# Nanobody variants against a copper ion binding protein from Cytophagales

Target sequence: MIDLKVSDWPGQSDIFQTVEFQTIELPVKGMTCSGCESHVTHAVGELAGVKEVKASYEKGNAIVKYDPDKVEKDKIVEAINKTGYKVVEKPNNQ

Starting nanobody, numbered sequentially along the chain: EVQLVESGGGVVQPGGSLRLSCVASRIAFSENNMAWYRQTPGNQRDWLATIDTDGDTHYADSVKGRFTVSRDNAKNTVYLQMNSLRPEDTALYYCRDNYDGYWGQGTLVTVSS

Predicted complex (target, then binder):
């Protein structure tokens, strides 16, 4: 019978490495009101691994801070598009 | 084991107020966005409010101006102040650790005359 000992297990990402968040700006068309911002913020923010979401209908964007080991950029884009608003994927210098 | 325990639900008349609490354990509470949802029988959970680690808040249109989310990081607790309650606010209310994806067990709110 093998017993697993966790007396000296590293913490999740804290011991091996600092979590490296990425921040992206996604241009978003179709947001015309403050309710639209909340809809986008909710859709993206409920993805596990998303640390922060700032959506602005006035600027027409969503700024997302996330853990790339837990969630991919494509999932974030998909979540916004499912709200009925549209990420406009022009190259953002990347 | 991670636990999110909601409390403060009950029966209230229309126009009344309730304050819900959600106490978190075994998570890095101060570093995680926290949210409130509600659910009626036979329906999906509806998002209500989110509070981020910096204290910024976001609300669904249906509750904006009536509900206020807040947090006390020293107590590992997130709150939902619900004012001007309506019969359609009757639901099971859940808190969620959005960053990690954990759910609480829910607390029932009934708004009935």
């Amino acid at each position: 019978m093998i017993d697993l000992k966790v007396s000296d297990w590293p913490g999740q990402s804290d011991i091996f490495q600092t979590v490296e968040f990425q921040t992206i700006e996604l241009p978003v068309k179709g947001m015309t009101c403050s309710g639209c911002e909340s809809h986008v913020t909710h859709a993206v923010g409920e993805l596990a691994g998303v640390k922060e979401v700032k959506a602005s209908y006035e600027k027409g964007n969503a700024i997302v801070k996330y853990d790339p080991d837990k969630v991919e950029k494509d999932k974030i884009v998909e979540a916004i598009n499912k709200t009925g608003y549209k990420v406009v994927e022009k190259p953002n210098n990347q | 084991e991670v636990q999110l325990v909601e409390s403060g639900g009950g029966v209230v008349q229309p126009g009344g107020s309730l304050r819900l609490s959600c106490v978190a354990s075994r998570i890095a509470f101060s570093e995680n966005n926290m949210a409130w949802y509600r659910q009626t029988p036979g329906n999906q959970r509806d998002w209500l409010a989110t509070i981020d680690t910096d204290g910024d808040t976001h609300y669904a249109d249906s509750v904006k101006g009536r509900f206020t989310v807040s947090r006390d990081n020293a107590k590992n607790t997130v709150y939902l102040q619900m004012n001007s309650l309506r019969p359609e606010d009757t639901a099971l209310y859940y808190c969620r650790d959005n960053y990690d994806g954990y759910w609480g067990q829910g607390t029932l709110v009934t708004v009935s005359s």

All structures and binding effects described here are predicted, not measured.

## 1. E31D

Swapped into the starting design, which serves as the first reference, E31D leaves predicted binding about the same. This CDR1 residue hydrogen-bonds to target Lys51 through its backbone, so shortening the side chain preserves the contact. The reference stays.

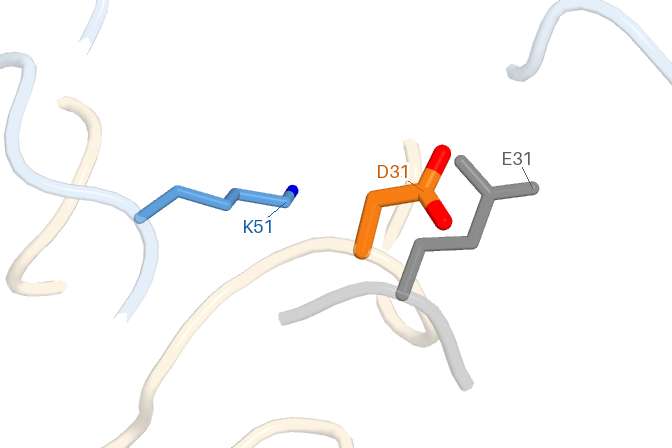
E31D beside target Lys51, with the old side chain gray, the new one orange and target residues blue. These views use one predicted model apiece and draw its polar contacts as dashes; the discussion ignores those that don't recur across predictions.

## 2. D54G

With D54G, the binder's modelled hold is essentially unchanged. Asp54 in CDR2 sits near the like charge of target Glu52, while glycine makes no steady target contact. Binder His58 also picks up packing against target Ser38. Removing the charge is apparently not enough by itself, and the substitution is dropped.

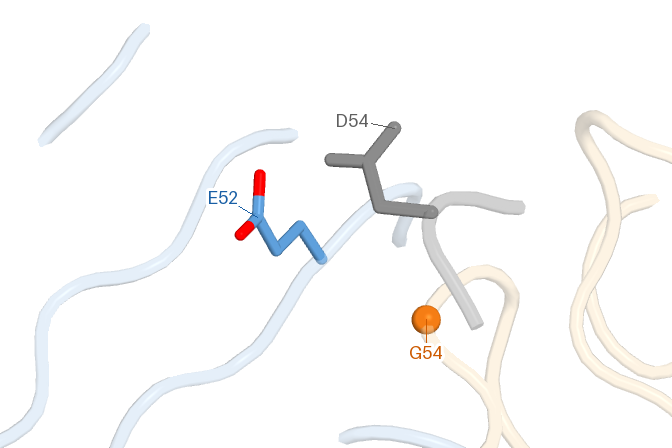
D54G near target Glu52.

## 3. H58I

I'd call H58I a gain for predicted binding. In CDR2, His58 packs against target Thr41, whereas isoleucine covers both Thr41 and His42. A branched, nonpolar side chain probably fits this helix surface better. The variant becomes the reference.

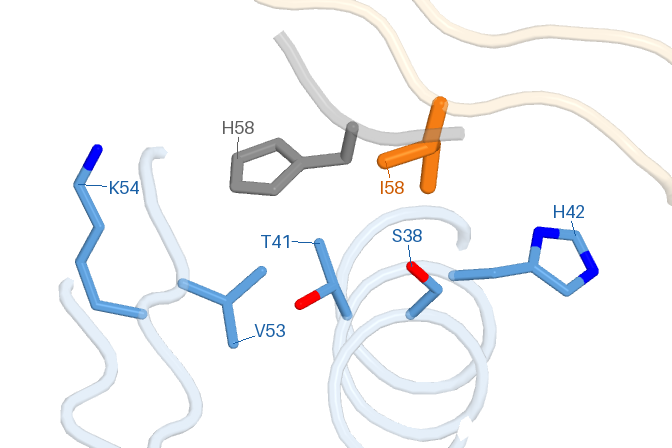
H58I with target Ser38, Thr41, His42, Val53 and Lys54.

## 4. E31D, T53L and D54H

The binder takes E31D, T53L and D54H together, and computed binding improves. Asp31 keeps the backbone bond to target Lys51. In CDR2, Thr53 has no steady target contact, but leucine packs against Glu52 on a target strand. His54 only grazes Glu52 and removes the like charge beside it.

Since E31D alone was neutral, the CDR2 pair is the likelier source of the gain, though neither member is tested singly. All three carry forward.

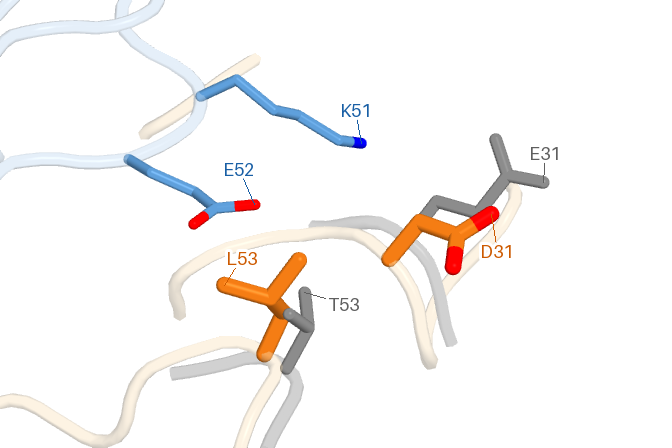
E31D and T53L with target Lys51 and Glu52.

## 5. T50N

Predicted affinity after T50N stands below that of the reference. Thr50 in CDR2 brushes target His42, and asparagine brushes both Thr41 and His42. Hydrogen bonds appear elsewhere, from binder Asn33 to the target Val50 backbone, His54 to target Glu52, and Asn98 to the target Gly45 backbone. These contacts do not explain the decline. Thr50 stays.

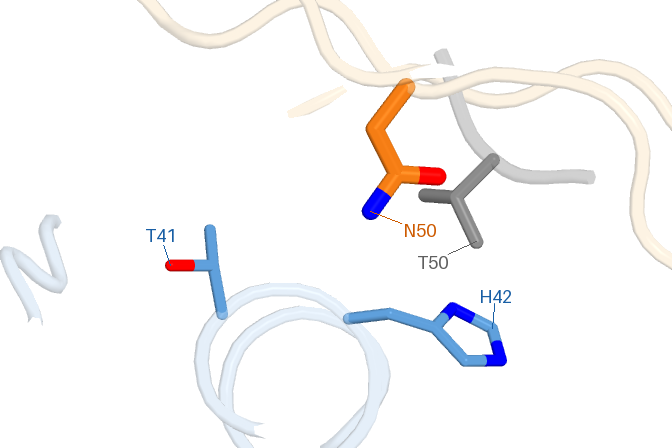
T50N beside target Thr41 and His42.

## 6. D31Y

For D31Y, the predicted change in binding is negligible. Tyrosine makes the same backbone bond to target Lys51 as aspartate and glutamate, suggesting that the side chain matters little here. The bonds from binder Asn33 to target Val50 and from His54 to target Glu52 reappear without evident benefit. The reference keeps Asp31.

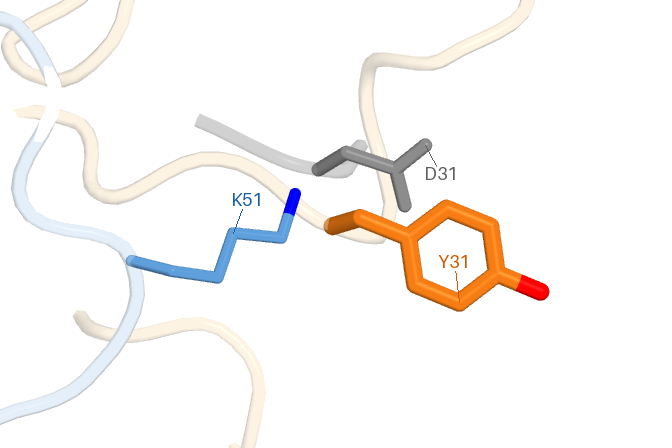
D31Y beside target Lys51.

## 7. Y99V

Introduced into the reference, Y99V severely impairs predicted binding. Tyr99 in CDR3 lies against target Phe21, Gly49, Val50, Lys51 and Lys70, and shares a backbone hydrogen bond with Gly49. The valine variant cannot be placed reliably on the target. A small branched side chain probably cannot span the surface that the aromatic ring covers, and Tyr99 is retained.

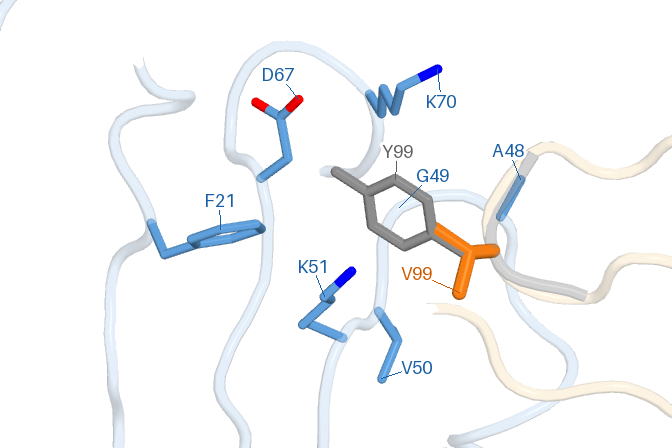
Y99V laid onto the earlier design's pose, with target Phe21, Ala48, Gly49, Val50, Lys51, Asp67 and Lys70.

## 8. T50R

With T50R, the binder's predicted grip tightens. Where threonine brushes target His42, arginine makes light contact with Thr41, Gly45 and Val53. Binder His54 now packs against target Glu52 as well as hydrogen-bonding to it, and Asn33 bonds to the target Val50 backbone.

Both hydrogen bonds also appeared in variants that brought no gain. Arginine's reach from helix to strand, which neither threonine nor asparagine matches, is a more plausible cause, perhaps helped by the His54 packing. This variant is the new reference.

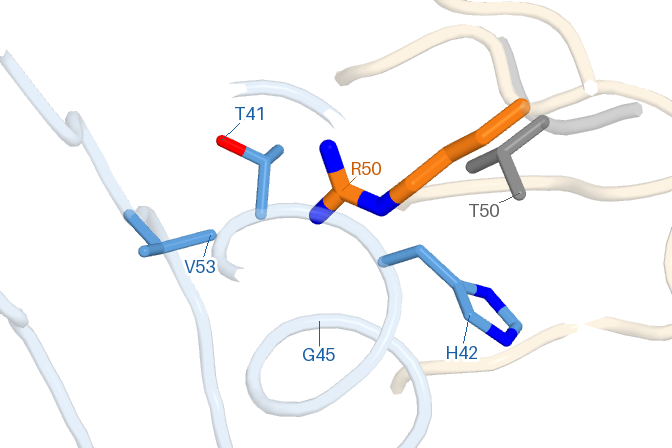
T50R with target Thr41, His42, Gly45 and Val53.

## 9. G101V

I'd count G101V as a loss for computed binding. Gly101 in CDR3 grazes Ala48 in a target loop. Valine packs against that residue, and binder Asn98 gains a bond to the target Gly45 backbone, so the contacts offer no reason for the loss. The loop may need glycine's backbone freedom. Gly101 stays.

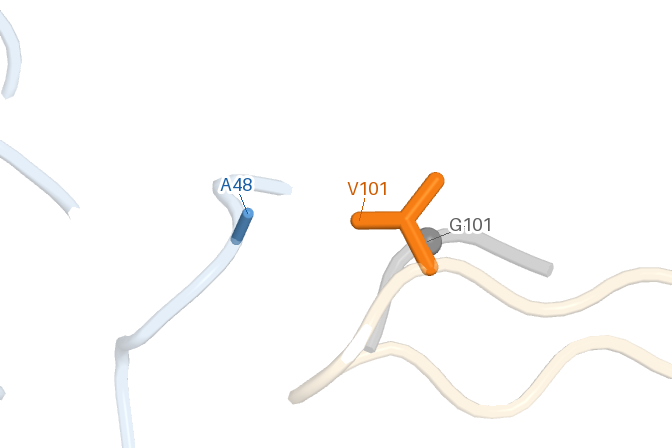
G101V beside target Ala48.

## 10. M34F

M34F is applied next, and modelled binding strengthens. Neither methionine nor phenylalanine at this CDR1 position has steady contact with the target. However, binder Arg50 now packs against target Gly45 and hydrogen-bonds to its backbone. Position 34 usually faces a nanobody's core, so the ring may act indirectly by settling the neighbouring loops. Phe34 joins the reference.

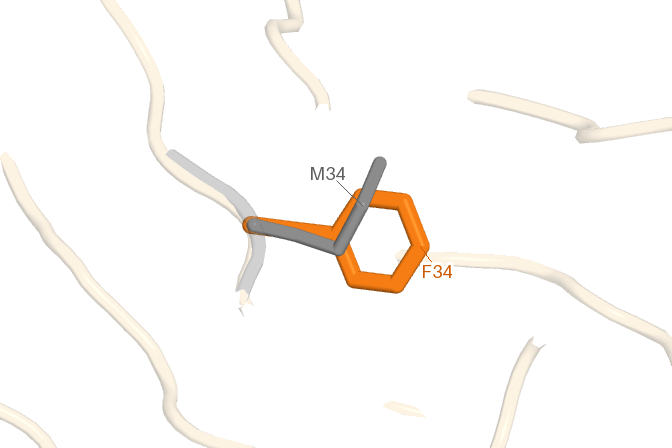
M34F, with no target residue close enough to be drawn.

## 11. N33K, H54Y and D100K

Expected affinity after N33K, H54Y and D100K falls far below the reference, and the model finds no dependable binding pose. In the reference, Asn33 in CDR1 bonds to the target Lys51 backbone, His54 packs against and bonds to target Glu52, and Asp100 in CDR3 forms a salt bridge with target Lys70.

The new lysines could be repelled by Lys51 and Lys70, and tyrosine may fit poorly at Glu52, but the effects cannot be separated. None is kept.

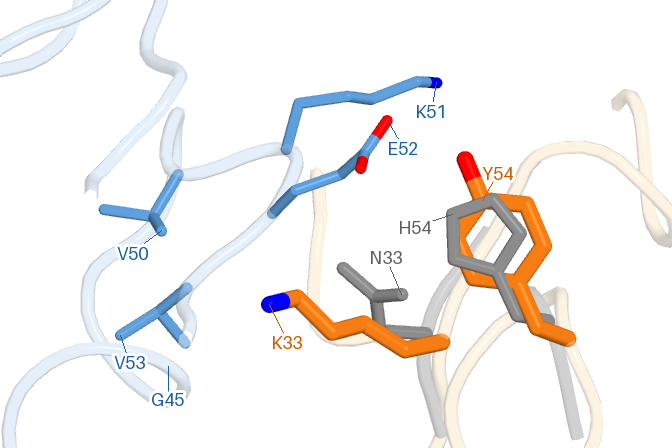
N33K and H54Y laid onto the earlier design's pose, with target Gly45, Val50, Lys51, Glu52 and Val53.

## 12. L53F, I58R and N98F

For L53F, I58R and N98F combined, the prediction is a steep decrease in binding, with no credible placement on the target. In the reference, Leu53 rests on target Glu52, Ile58 covers target Ser38, Thr41 and His42, and Asn98 in CDR3 skims the target from Gly45 to Ala48.

All three replacements are larger, and arginine brings charge to a packing site. Crowding is plausible, although no single substitution can be blamed. The reference stands.

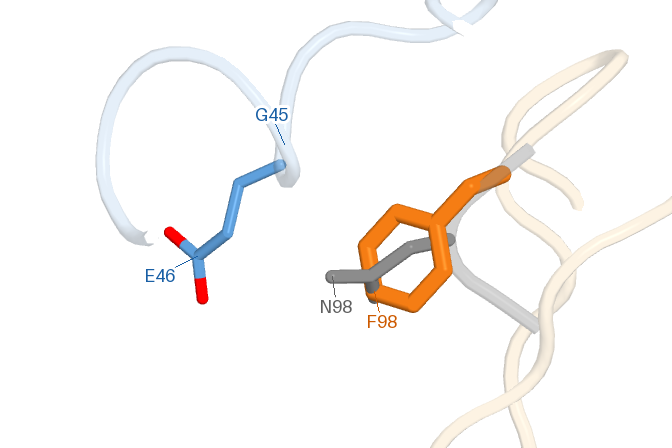
N98F with target Gly45 and Glu46.

## 13. G101V

Placed in the reference that now carries Phe34, G101V again weakens predicted binding. Valine once more turns a light touch on target Ala48 into packing. Binder Asn98 gains a bond to the target Gly45 backbone, and Tyr99 gains one to target Asp67.

However, binder Arg50 loses both its packing and its hydrogen bond at Gly45. That may contribute, but valine was also unfavorable before those contacts formed, which points to a cost in the loop itself. Glycine is kept.

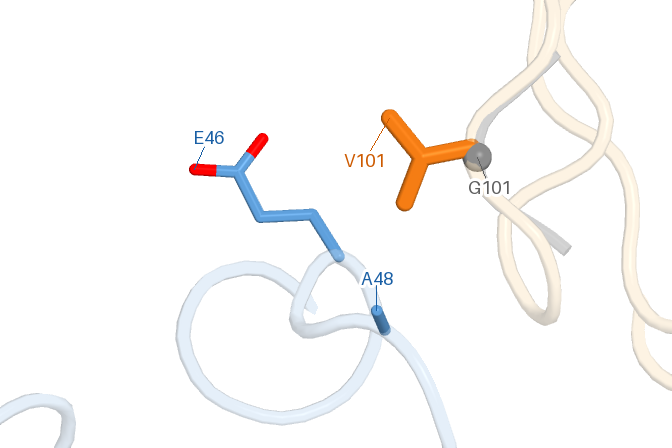
G101V with target Glu46 and Ala48.

## 14. D100N

With D100N, the computed hold on the target stays about level. The salt bridge from Asp100 to target Lys70 becomes a hydrogen bond from asparagine. A neutral polar partner therefore seems sufficient for this lysine. Asp100 remains in the reference.

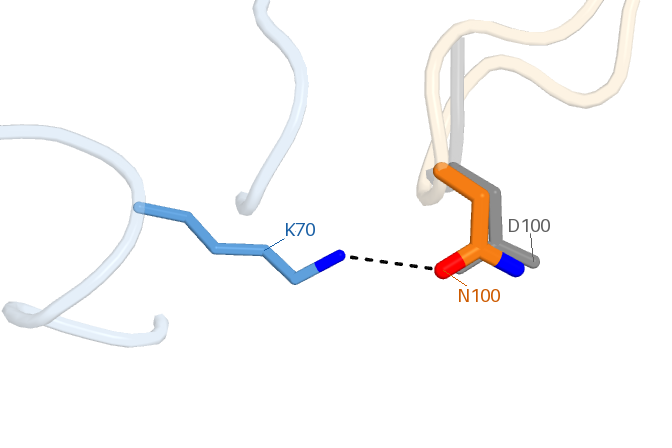
D100N beside target Lys70.

## 15. N33D

I'd judge N33D a large setback for predicted binding. Asn33 hydrogen-bonds to the target Lys51 backbone, while aspartate makes only glancing contact with that residue. Binder His54 also loses its packing on target Glu52, though Tyr99 gains a bond to target Asp67.

The two side chains are nearly the same size, but only asparagine's amide can donate a hydrogen bond. The target backbone probably needs that donor, and a negative charge near Glu52 may add to the cost. Asn33 stays.

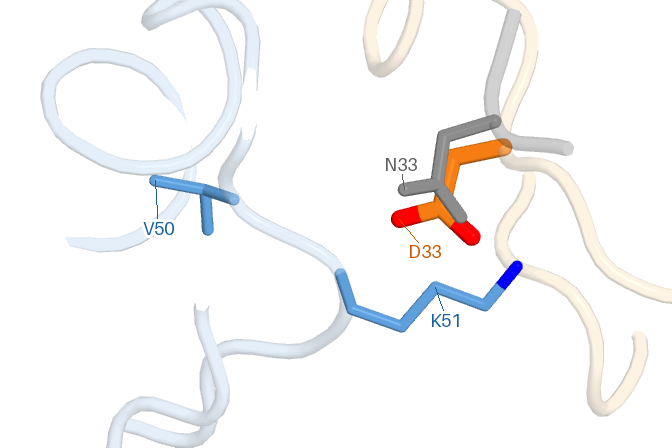
N33D with target Val50 and Lys51.

## 16. Y99R

The binder receives Y99R, and predicted binding drops sharply. Tyr99 packs against target Phe21, Gly49, Val50 and Lys51 and pairs its backbone with Gly49, whereas the arginine variant has no reliable pose. With both a short nonpolar residue and a long charged one faring badly, the site appears to favor a broad aromatic ring. Tyr99 is kept.

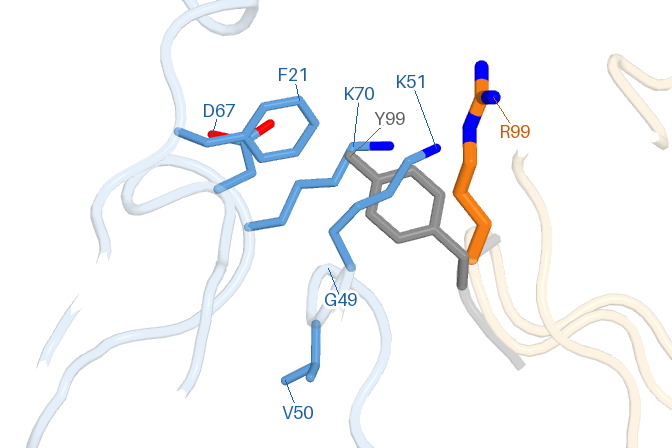
Y99R laid onto the earlier design's pose, with target Phe21, Gly49, Val50, Lys51, Asp67 and Lys70.

## What the predictions favor

The best design is variant 10, which carries E31D, M34F, T50R, T53L, D54H and H58I. It is predicted to bind far better than the start, with a confidently modelled interface.

Final sequence: EVQLVESGGGVVQPGGSLRLSCVASRIAFSDNNFAWYRQTPGNQRDWLARIDLHGDTIYADSVKGRFTVSRDNAKNTVYLQMNSLRPEDTALYYCRDNYDGYWGQGTLVTVSS

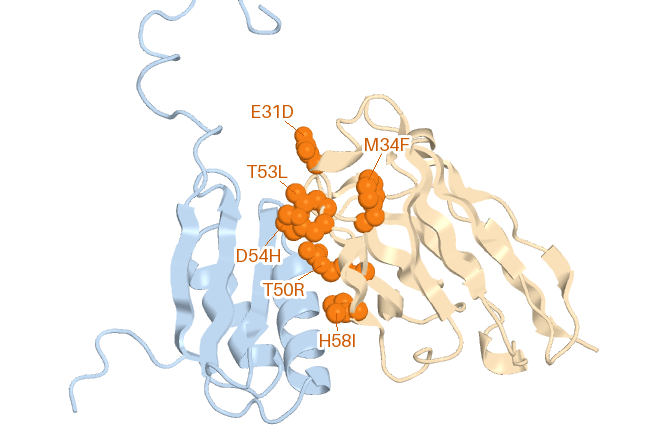
The final complex, with the target pale blue, the binder pale orange and side chains that differ from the start as orange spheres.

The predictions depend most clearly on two binder residues: aromatic Tyr99 across target Phe21 and Gly49 to Lys51, and the amide of Asn33 at the Lys51 backbone.

Along the target helix, they favor nonpolar Ile58 on Ser38, Thr41 and His42, and long Arg50 reaching the Gly45 backbone, apparently supported by Phe34. Framework Trp47 on target His42 and Arg96 at the target Glu46 backbone also make contact, but neither was varied. At target Glu52, Leu53 and His54 are favored as part of a combined change.

Binder position 31 contacts through its backbone and tolerates glutamate, aspartate or tyrosine. Position 100 can meet target Lys70 with either aspartate or asparagine.

The predictions argue against valine or arginine at binder position 99, aspartate at 33, asparagine at 50 and valine at 101. They also disfavor N33K, H54Y and D100K as a set, and L53F, I58R and N98F as a set.